Mutating a nanobody against a RelE/ParE family toxin

The target is a type II toxin-antitoxin system RelE/ParE family toxin from the Bacteroidota/Chlorobiota group.

Target sequence: MKVISSQKFEKDLNKFPKITIDRIITKIKDLETGKENLDIRKLKSGSDYRLRVGDYRIIFEYDKLENETVILLHTVIHRKDAYK

Starting nanobody, numbered sequentially: QVQLVESGGGSVQAGGSLRLSCAASGNTSSLYDMGWFRQGPGKEREGVASISLFLGSTYYTDSVKGRFTISQDNAKNTIYLQMNSLKPEDTAMYFCAGADSPRLRSFLSGGASYWGRGTQVTVSS

In silico complex, binder last:
């Protein structure tokens, strides 16, 4: 499933240290390839989902592009900021 | 610390095809994205196509969608640009570029950190 980024996601990702960036990118690859046992939950409002990566949350949604379902990455945040 | 070397440029007639290659060397483990930019006569340099080296996600400027395909060979630290249905407007110096932080879709908007010397593509009518 194709992964499409946003400017906000890229800006937020680049605030983290390289080791954290690499962990997040690895999990995005797992999401793209449809690996099992990913910690994904649908958020209660809107169409967004979250993928948990340690202390971080990747916020994304599914959408359609040219008759294919794609993953739109919205942001990545630390868990402490996810409850606000 | 990263060197990018392009190859595969040349002259073709309109409707023809070319395949560009860009080999990365040096500290290649620091690269997140690679891609192609071009600069035509009297024009500003513009993004053409990019690929996320980790995700495999590809991005294209509108004028090349459906005609150009970017791909990678991670074992060789090399990306390719297959250019089909070439038009005279595609005539430009083509530069390979790389980023040492993840740029993804914003790579084509000027997110590159490393540049190759360029390879000329000329499309005659």
């Amino acid at each position: 499933m194709k992964v499409i980024s946003s400017q906000k996601f890229e800006k937020d990702l680049n605030k983290f240290p390289k080791i954290t960036i690499d962990r997040i990118i690895t999990k995005i690859k797992d999401l793209e390839t449809g690996k099992e046992n990913l910690d994904i939950r649908k958020l209660k409002s809107g169409s967004d989902y979250r993928l948990r990566v340690g202390d971080y949350r990747i916020i994304f949604e599914y959408d359609k592009l040219e008759n294919e379902t794609v993953i739109l990455l919205h942001t990545v945040i630390h868990r402490k900021d996810a409850y606000k | 610390q990263v060197q990018l070397v392009e190859s595969g440029g040349g002259s073709v007639q309109a409707g023809g095809s070319l395949r560009l290659s860009c080999a990365a060397s040096g500290n290649t483990s620091s690269l997140y994205d690679m891609g192609w930019f071009r600069q035509g006569p009297g024009k500003e340099r513009e993004g053409v196509a990019s690929i996320s080296l980790f995700l495999g996600s590809t991005y294209y400027t509108d004028s090349v969608k459906g005609r150009f395909t970017i791909s990678q060979d991670n074992a060789k630290n090399t990306i390719y640009l297959q250019m089909n249905s070439l038009k005279p407007e595609d005539t430009a110096m083509y530069f390979c570029a790389g980023a040492d932080s993840p740029r993804l879709r914003s790579f084509l908007s000027g997110g590159a950190s490393y540049w190759g010397r360029g390879t000329q593509v000329t499309v005659s009518s």

Every structure and outcome here is a model's prediction, not an experimental result.

The first design carries L55->F, S101->L and S106->V, and against the starting nanobody it computes as negative for binding. In the start, binder L55 in CDR2 rests against target I28 and K29. In CDR3, S101 grazes target N14 and S106 hydrogen-bonds to target E10. Valine has no hydroxyl to keep that bond, a possible cost, but the model cannot place this variant reliably.

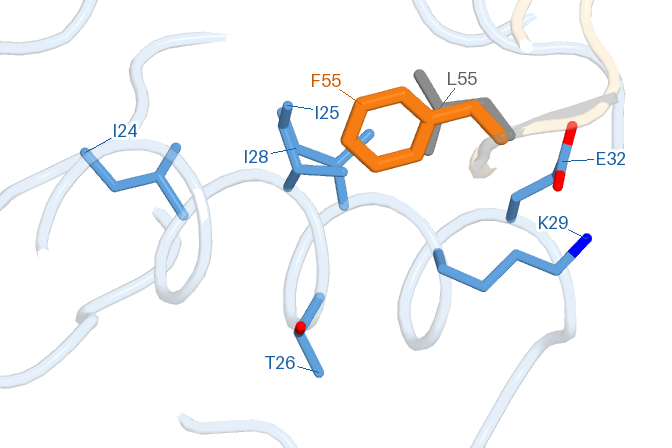
L55->F overlaid on the starting pose near target I28 and K29, with the old side chain gray, the new one orange and target residues blue. These views use one predicted model apiece and draw its polar contacts as dashes; the text counts only contacts that most of the models share.

On the next prediction, L55->V, R103->A and L104->Y would make binding much weaker. Valine shortens the reach toward target I28 and K29, alanine removes a positive charge near target E10, and tyrosine puts a large polar ring where CDR3's L104 meets target S5 and E10. With the pose uncertain, none can be singled out.

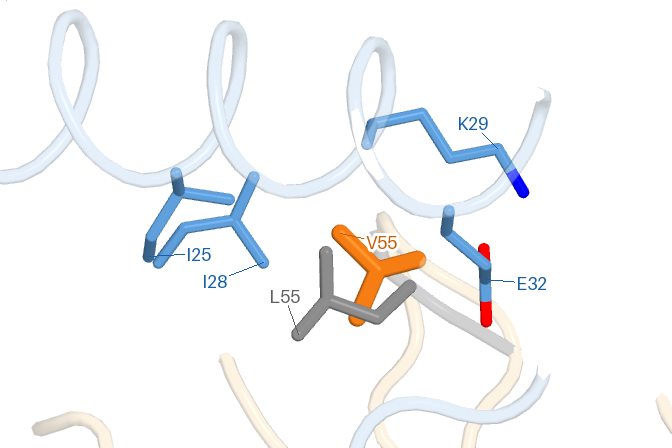
L55->V overlaid on the starting pose, beside target I25, I28 and K29.

Introduced together, Y32->W, R105->P and S106->R are a large predicted setback. Binder Y32 in CDR1 hydrogen-bonds to target K18 and D22 while touching I21 and I25, and tryptophan lacks its hydroxyl. Binder R105 bonds to the backbone of target S5 and, through its own backbone, to E10. Proline can donate neither bond, which may help explain why no dependable pose emerges.

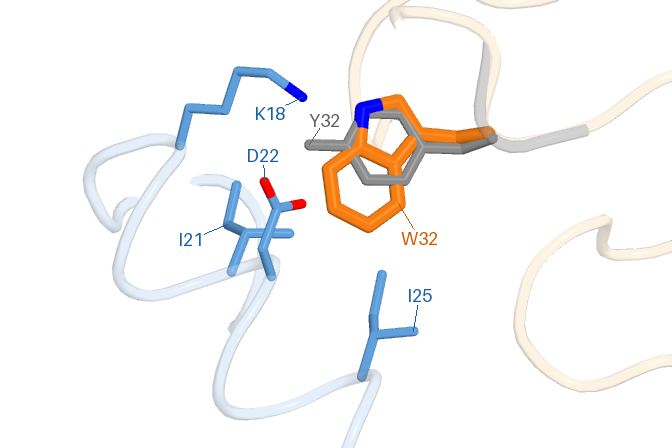
Y32->W overlaid on the starting pose, among target K18, I21, D22 and I25.

Carrying F54->V, P102->L and R105->K, the nanobody is expected to bind far worse than the start. Binder F54 leans on target I25, while P102 nestles among target L13, N14, I21 and I25 and makes a backbone hydrogen bond to N14. The mutations preserve hydrophobicity or charge but alter shape. The new contacts are unresolved, so the cause stays open.

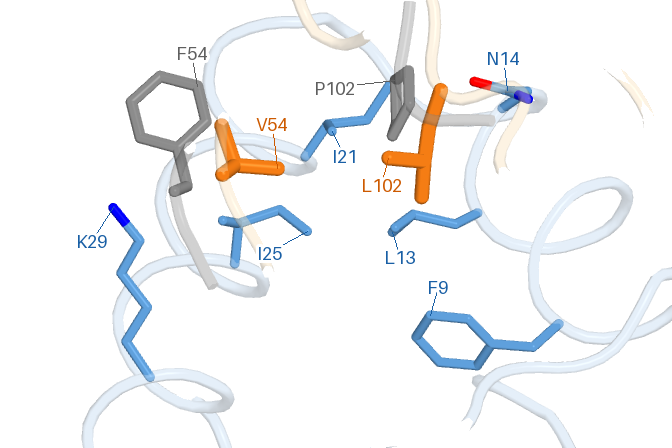
P102->L and F54->V, with target L13, N14, I21 and I25.

Predicted affinity for the design with L55->E, P102->T and L104->H goes down sharply. Each mutation puts a more polar side chain at a packing position, including those facing target I28 and L13. Burying polar groups without partners is generally costly, though the model gives no trustworthy pose to confirm that here.

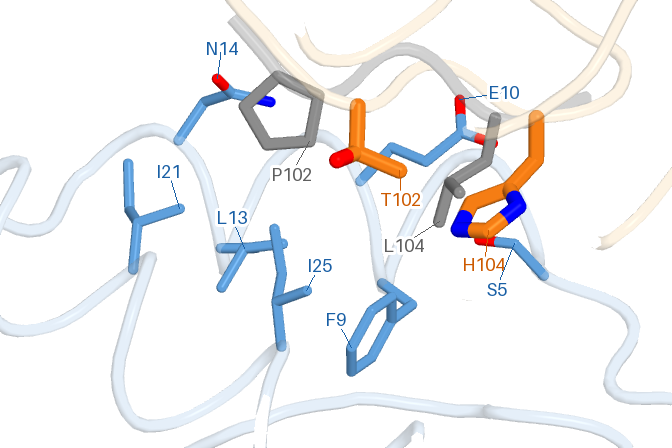
P102->T and L104->H overlaid on the starting pose, near target S5, E10, L13 and I25.

The variant with F54->V, P102->H and R103->K is modelled as a much weaker binder than the start, again without a settled pose. Lysine keeps the charge near target E10, but valine offers target I25 less surface, and histidine may be too bulky and polar for the patch around target L13.

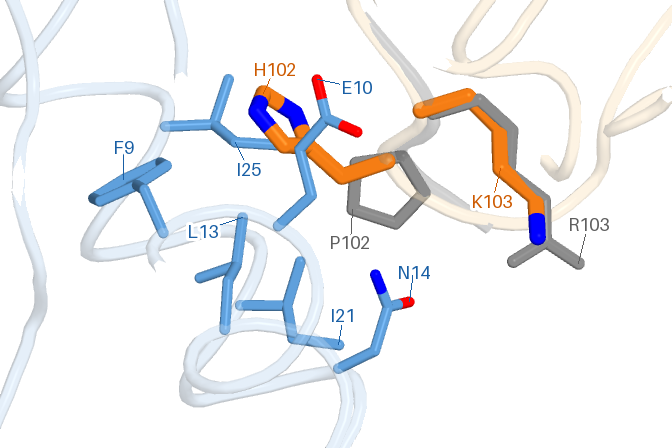
P102->H and R103->K overlaid on the starting pose, near target E10, L13 and N14.

Computed against the start, Y32->L, L55->F and L104->W are strongly negative for binding. Leucine cannot make tyrosine's hydrogen bonds to target K18 and D22, and the other mutations add bulk beside target I28 and S5. The placement is too uncertain to separate these effects.

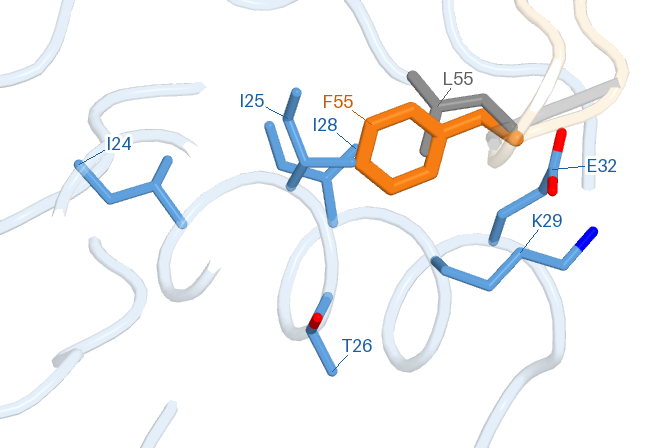
L55->F overlaid on the starting pose, next to target I25, I28, K29 and E32.

On prediction, G56->D, T58->G and P102->V would make binding much stronger, and this design becomes the current lead. In CDR2, position 56 has no lasting target contact before or after. T58 has none either, but G58 makes a backbone hydrogen bond to target K2, perhaps because losing the side chain lets the backbone approach. V102 keeps proline's contacts with target L13 and I25 and the backbone bond to N14, though not the contact with I21.

The surroundings shift too. Binder S29 gains a backbone bond to target K18, S57 bonds to target E32, and F54 reaches target D22. Meanwhile binder Y32 leaves target I25, L104 leaves target E10, and R105 loses its bond to the target S5 backbone. The credit belongs to the mutations as a set, and all are carried forward.

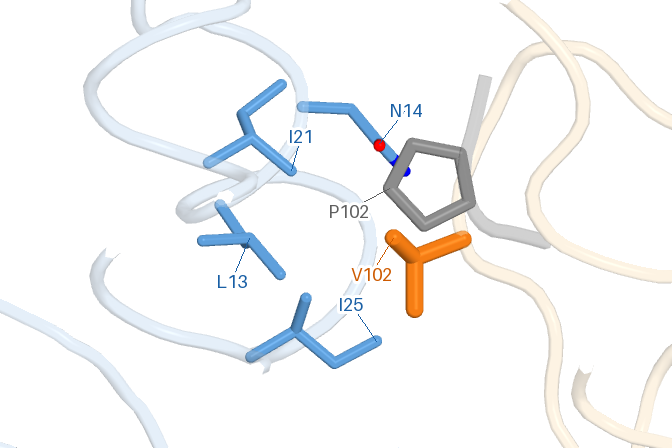
P102->V, surrounded by target L13, N14, I21 and I25.

Introduced into the current lead, L55->Y, G58->F and L104->F are a major predicted setback, with no reliable pose. In the lead, binder L55 fits against target V3, I28 and K29, G58 bonds to target K2, and L104 only brushes target V3, S5 and L73. Rings at 55 and 58 could crowd CDR2 against the target.

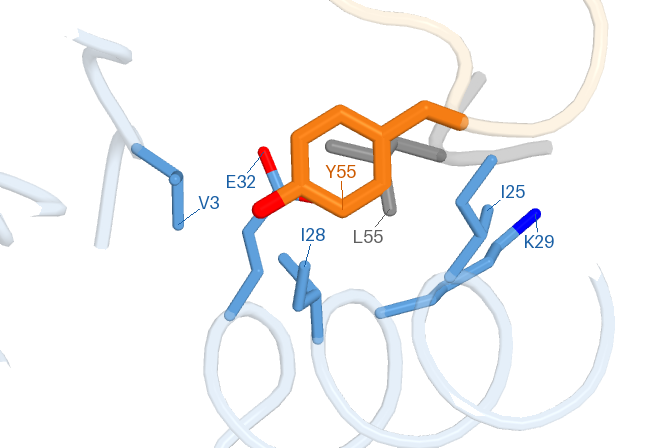
L55->Y, with target V3, I28, K29 and E32.

Carrying S29->Q, S101->H and V102->K, the nanobody is expected to bind far worse than the current lead. Binder S29 holds target K18 through its backbone, and S101 only skims target N14. Lysine at 102 would bring a charge to hydrophobic target L13 and I25, a plausible penalty, although the new arrangement is unresolved.

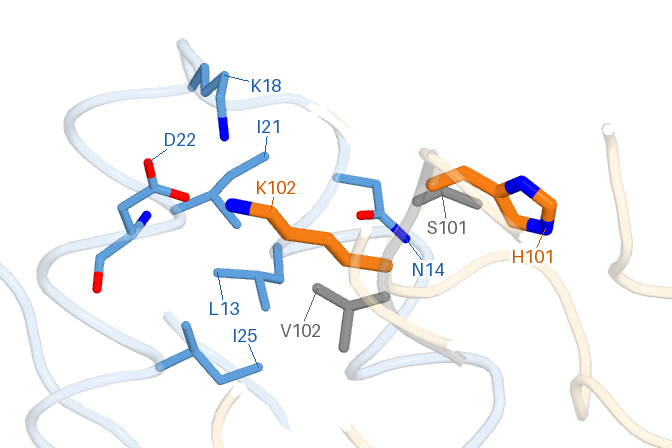
V102->K and S101->H overlaid on the lead's pose, near target L13, N14 and I25.

Predicted affinity for the design with S29->Y, S30->D and G58->R falls steeply. Binder Y29 keeps the backbone bond to target K18 and adds packing there, D30 grazes K18 just as serine does, and Y32 regains target I25. But R58 loses the bond to target K2, and binder F54, S57 and Y59 lose contacts with target D22, E32 and K2, respectively. The loosening of CDR2 seems to outweigh the gains in CDR1.

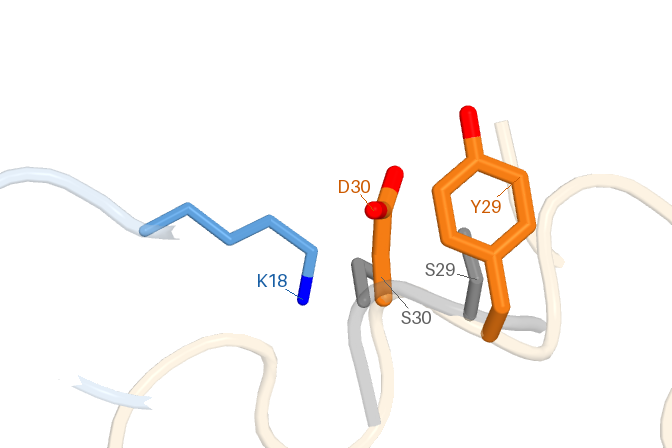
S29->Y and S30->D beside target K18.

The variant with S30->W, Y32->W and L55->Q is modelled as a far weaker binder than the current lead and cannot be placed with confidence. It adds bulk near target K18, removes the hydroxyl suited to target K18 and D22, and offers a polar amide to hydrophobic target V3 and I28. Any of these could contribute.

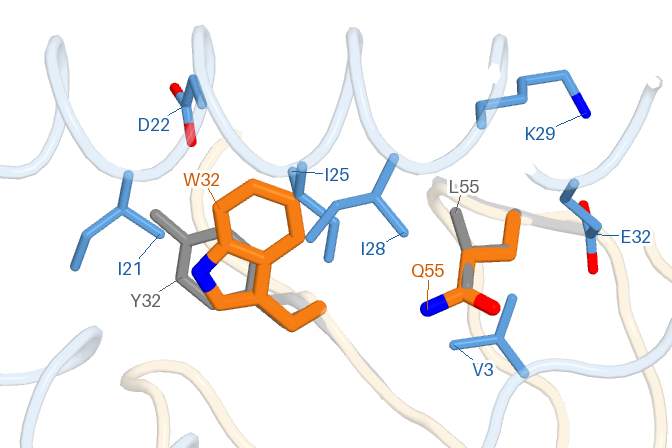
Y32->W and L55->Q overlaid on the lead's pose, with target V3, D22, I25 and I28.

Computed against the current lead, G58->T, S101->V and V102->P are strongly negative for binding, with no clear pose. This restores the starting residues at 58 and 102, facing target K2 and L13, while keeping D56. It suggests that D56 alone does not account for the earlier gain, though the new valine near target N14 clouds the comparison.

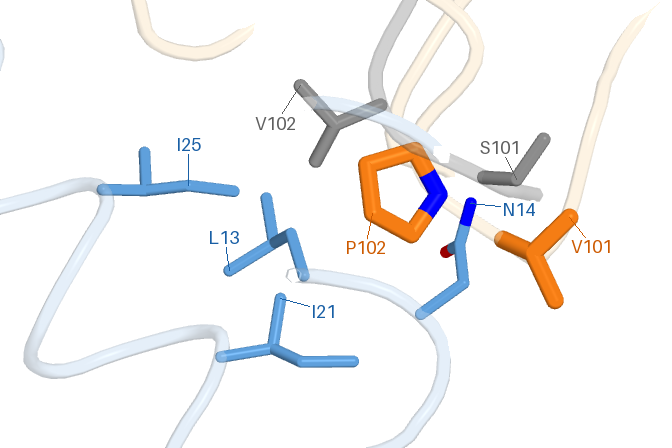
V102->P and S101->V, near target L13, N14, I21 and I25.

On prediction, F54->L, S101->Y and L104->F would make binding stronger, and this design becomes the current lead with all its mutations retained. Binder L54 keeps phenylalanine's contacts with target D22 and I25. Y101 lies against target N14, which serine hardly reaches, and F104 turns glancing contacts into packing with target S5 and F9. Binder Y32 also regains target I25. The rings plausibly fill spare room, though no mutation is isolated. L104->F also appears in an earlier losing design, so a group's result is no verdict on each member.

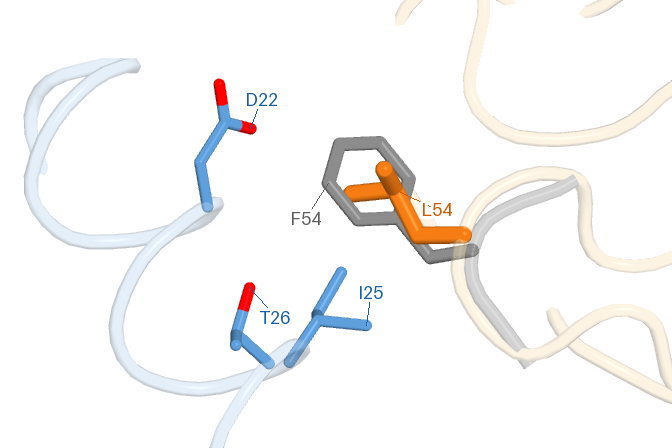
F54->L beside target D22, I25 and T26.

Introduced into this lead, L54->D, Y59->G and S106->Q are a large predicted setback. Aspartate puts a negative charge beside target D22 and hydrophobic I25. Glycine deletes the CDR2 tyrosine that covers target V3 and bonds to its backbone, and glutamine may be too long to reproduce serine's bond to target E10. These remain inferences, since the pose is uncertain.

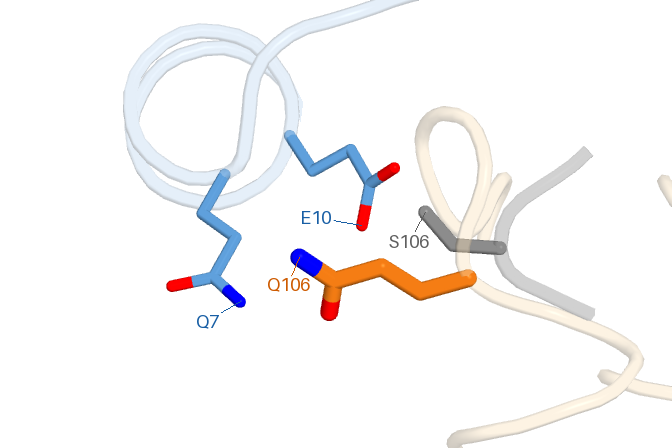
S106->Q overlaid on the lead's pose, near target Q7 and E10.

Carrying L54->Y, G58->T and A112->P, the nanobody is expected to bind far worse than the current lead. Binder Y54 keeps target I25 and gains a backbone bond to target K29, but gives up D22. T58 loses the bond to target K2, as arginine does, and position 112 in CDR3 stays out of steady contact. Binder Y59 also loses its bond to target V3, and R103 its salt bridge with target E10. The result fits a preference for glycine at 58 without proving it.

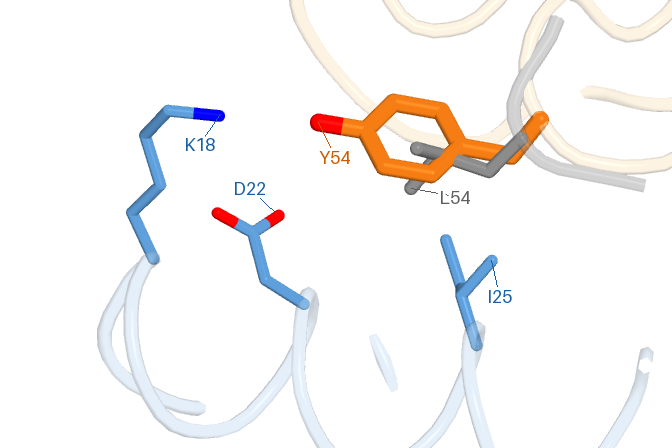
L54->Y, with target K18, D22 and I25.

The best design overall carries F54->L, G56->D, T58->G, S101->Y, P102->V and L104->F. It is predicted to bind far better than the start, with a confidently modelled interface.

Final sequence: QVQLVESGGGSVQAGGSLRLSCAASGNTSSLYDMGWFRQGPGKEREGVASISLLLDSGYYTDSVKGRFTISQDNAKNTIYLQMNSLKPEDTAMYFCAGADYVRFRSFLSGGASYWGRGTQVTVSS

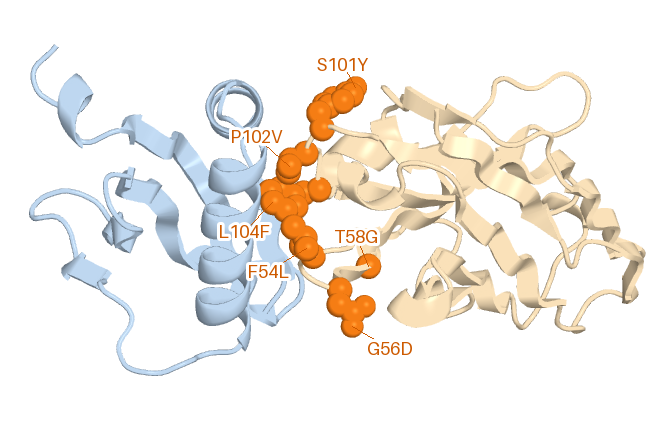
The final complex, with the target pale blue, the binder pale orange and the changed side chains as orange spheres.

For this target, the predictions favor medium-sized hydrophobic side chains against the helical face: binder L54 on target I25, L55 on I25, I28 and nearby V3, and V102 on L13 and I25. They favor aromatic rings alongside, with binder Y101 on target N14 and F104 on target S5 and F9. At the target's first strand, they favor glycine at binder 58 for the backbone bond to K2, and tyrosine at 59 against V3.

The favored polar anchors are binder Y32 to target K18 and D22, S57 to target E32, and R103 and S106 to target E10. The predictions argue against adding a side chain at 58, putting charged or polar groups at 54, 55 or 102, and removing the hydroxyls at 32 or 106, with the caution that each was tried only alongside other mutations.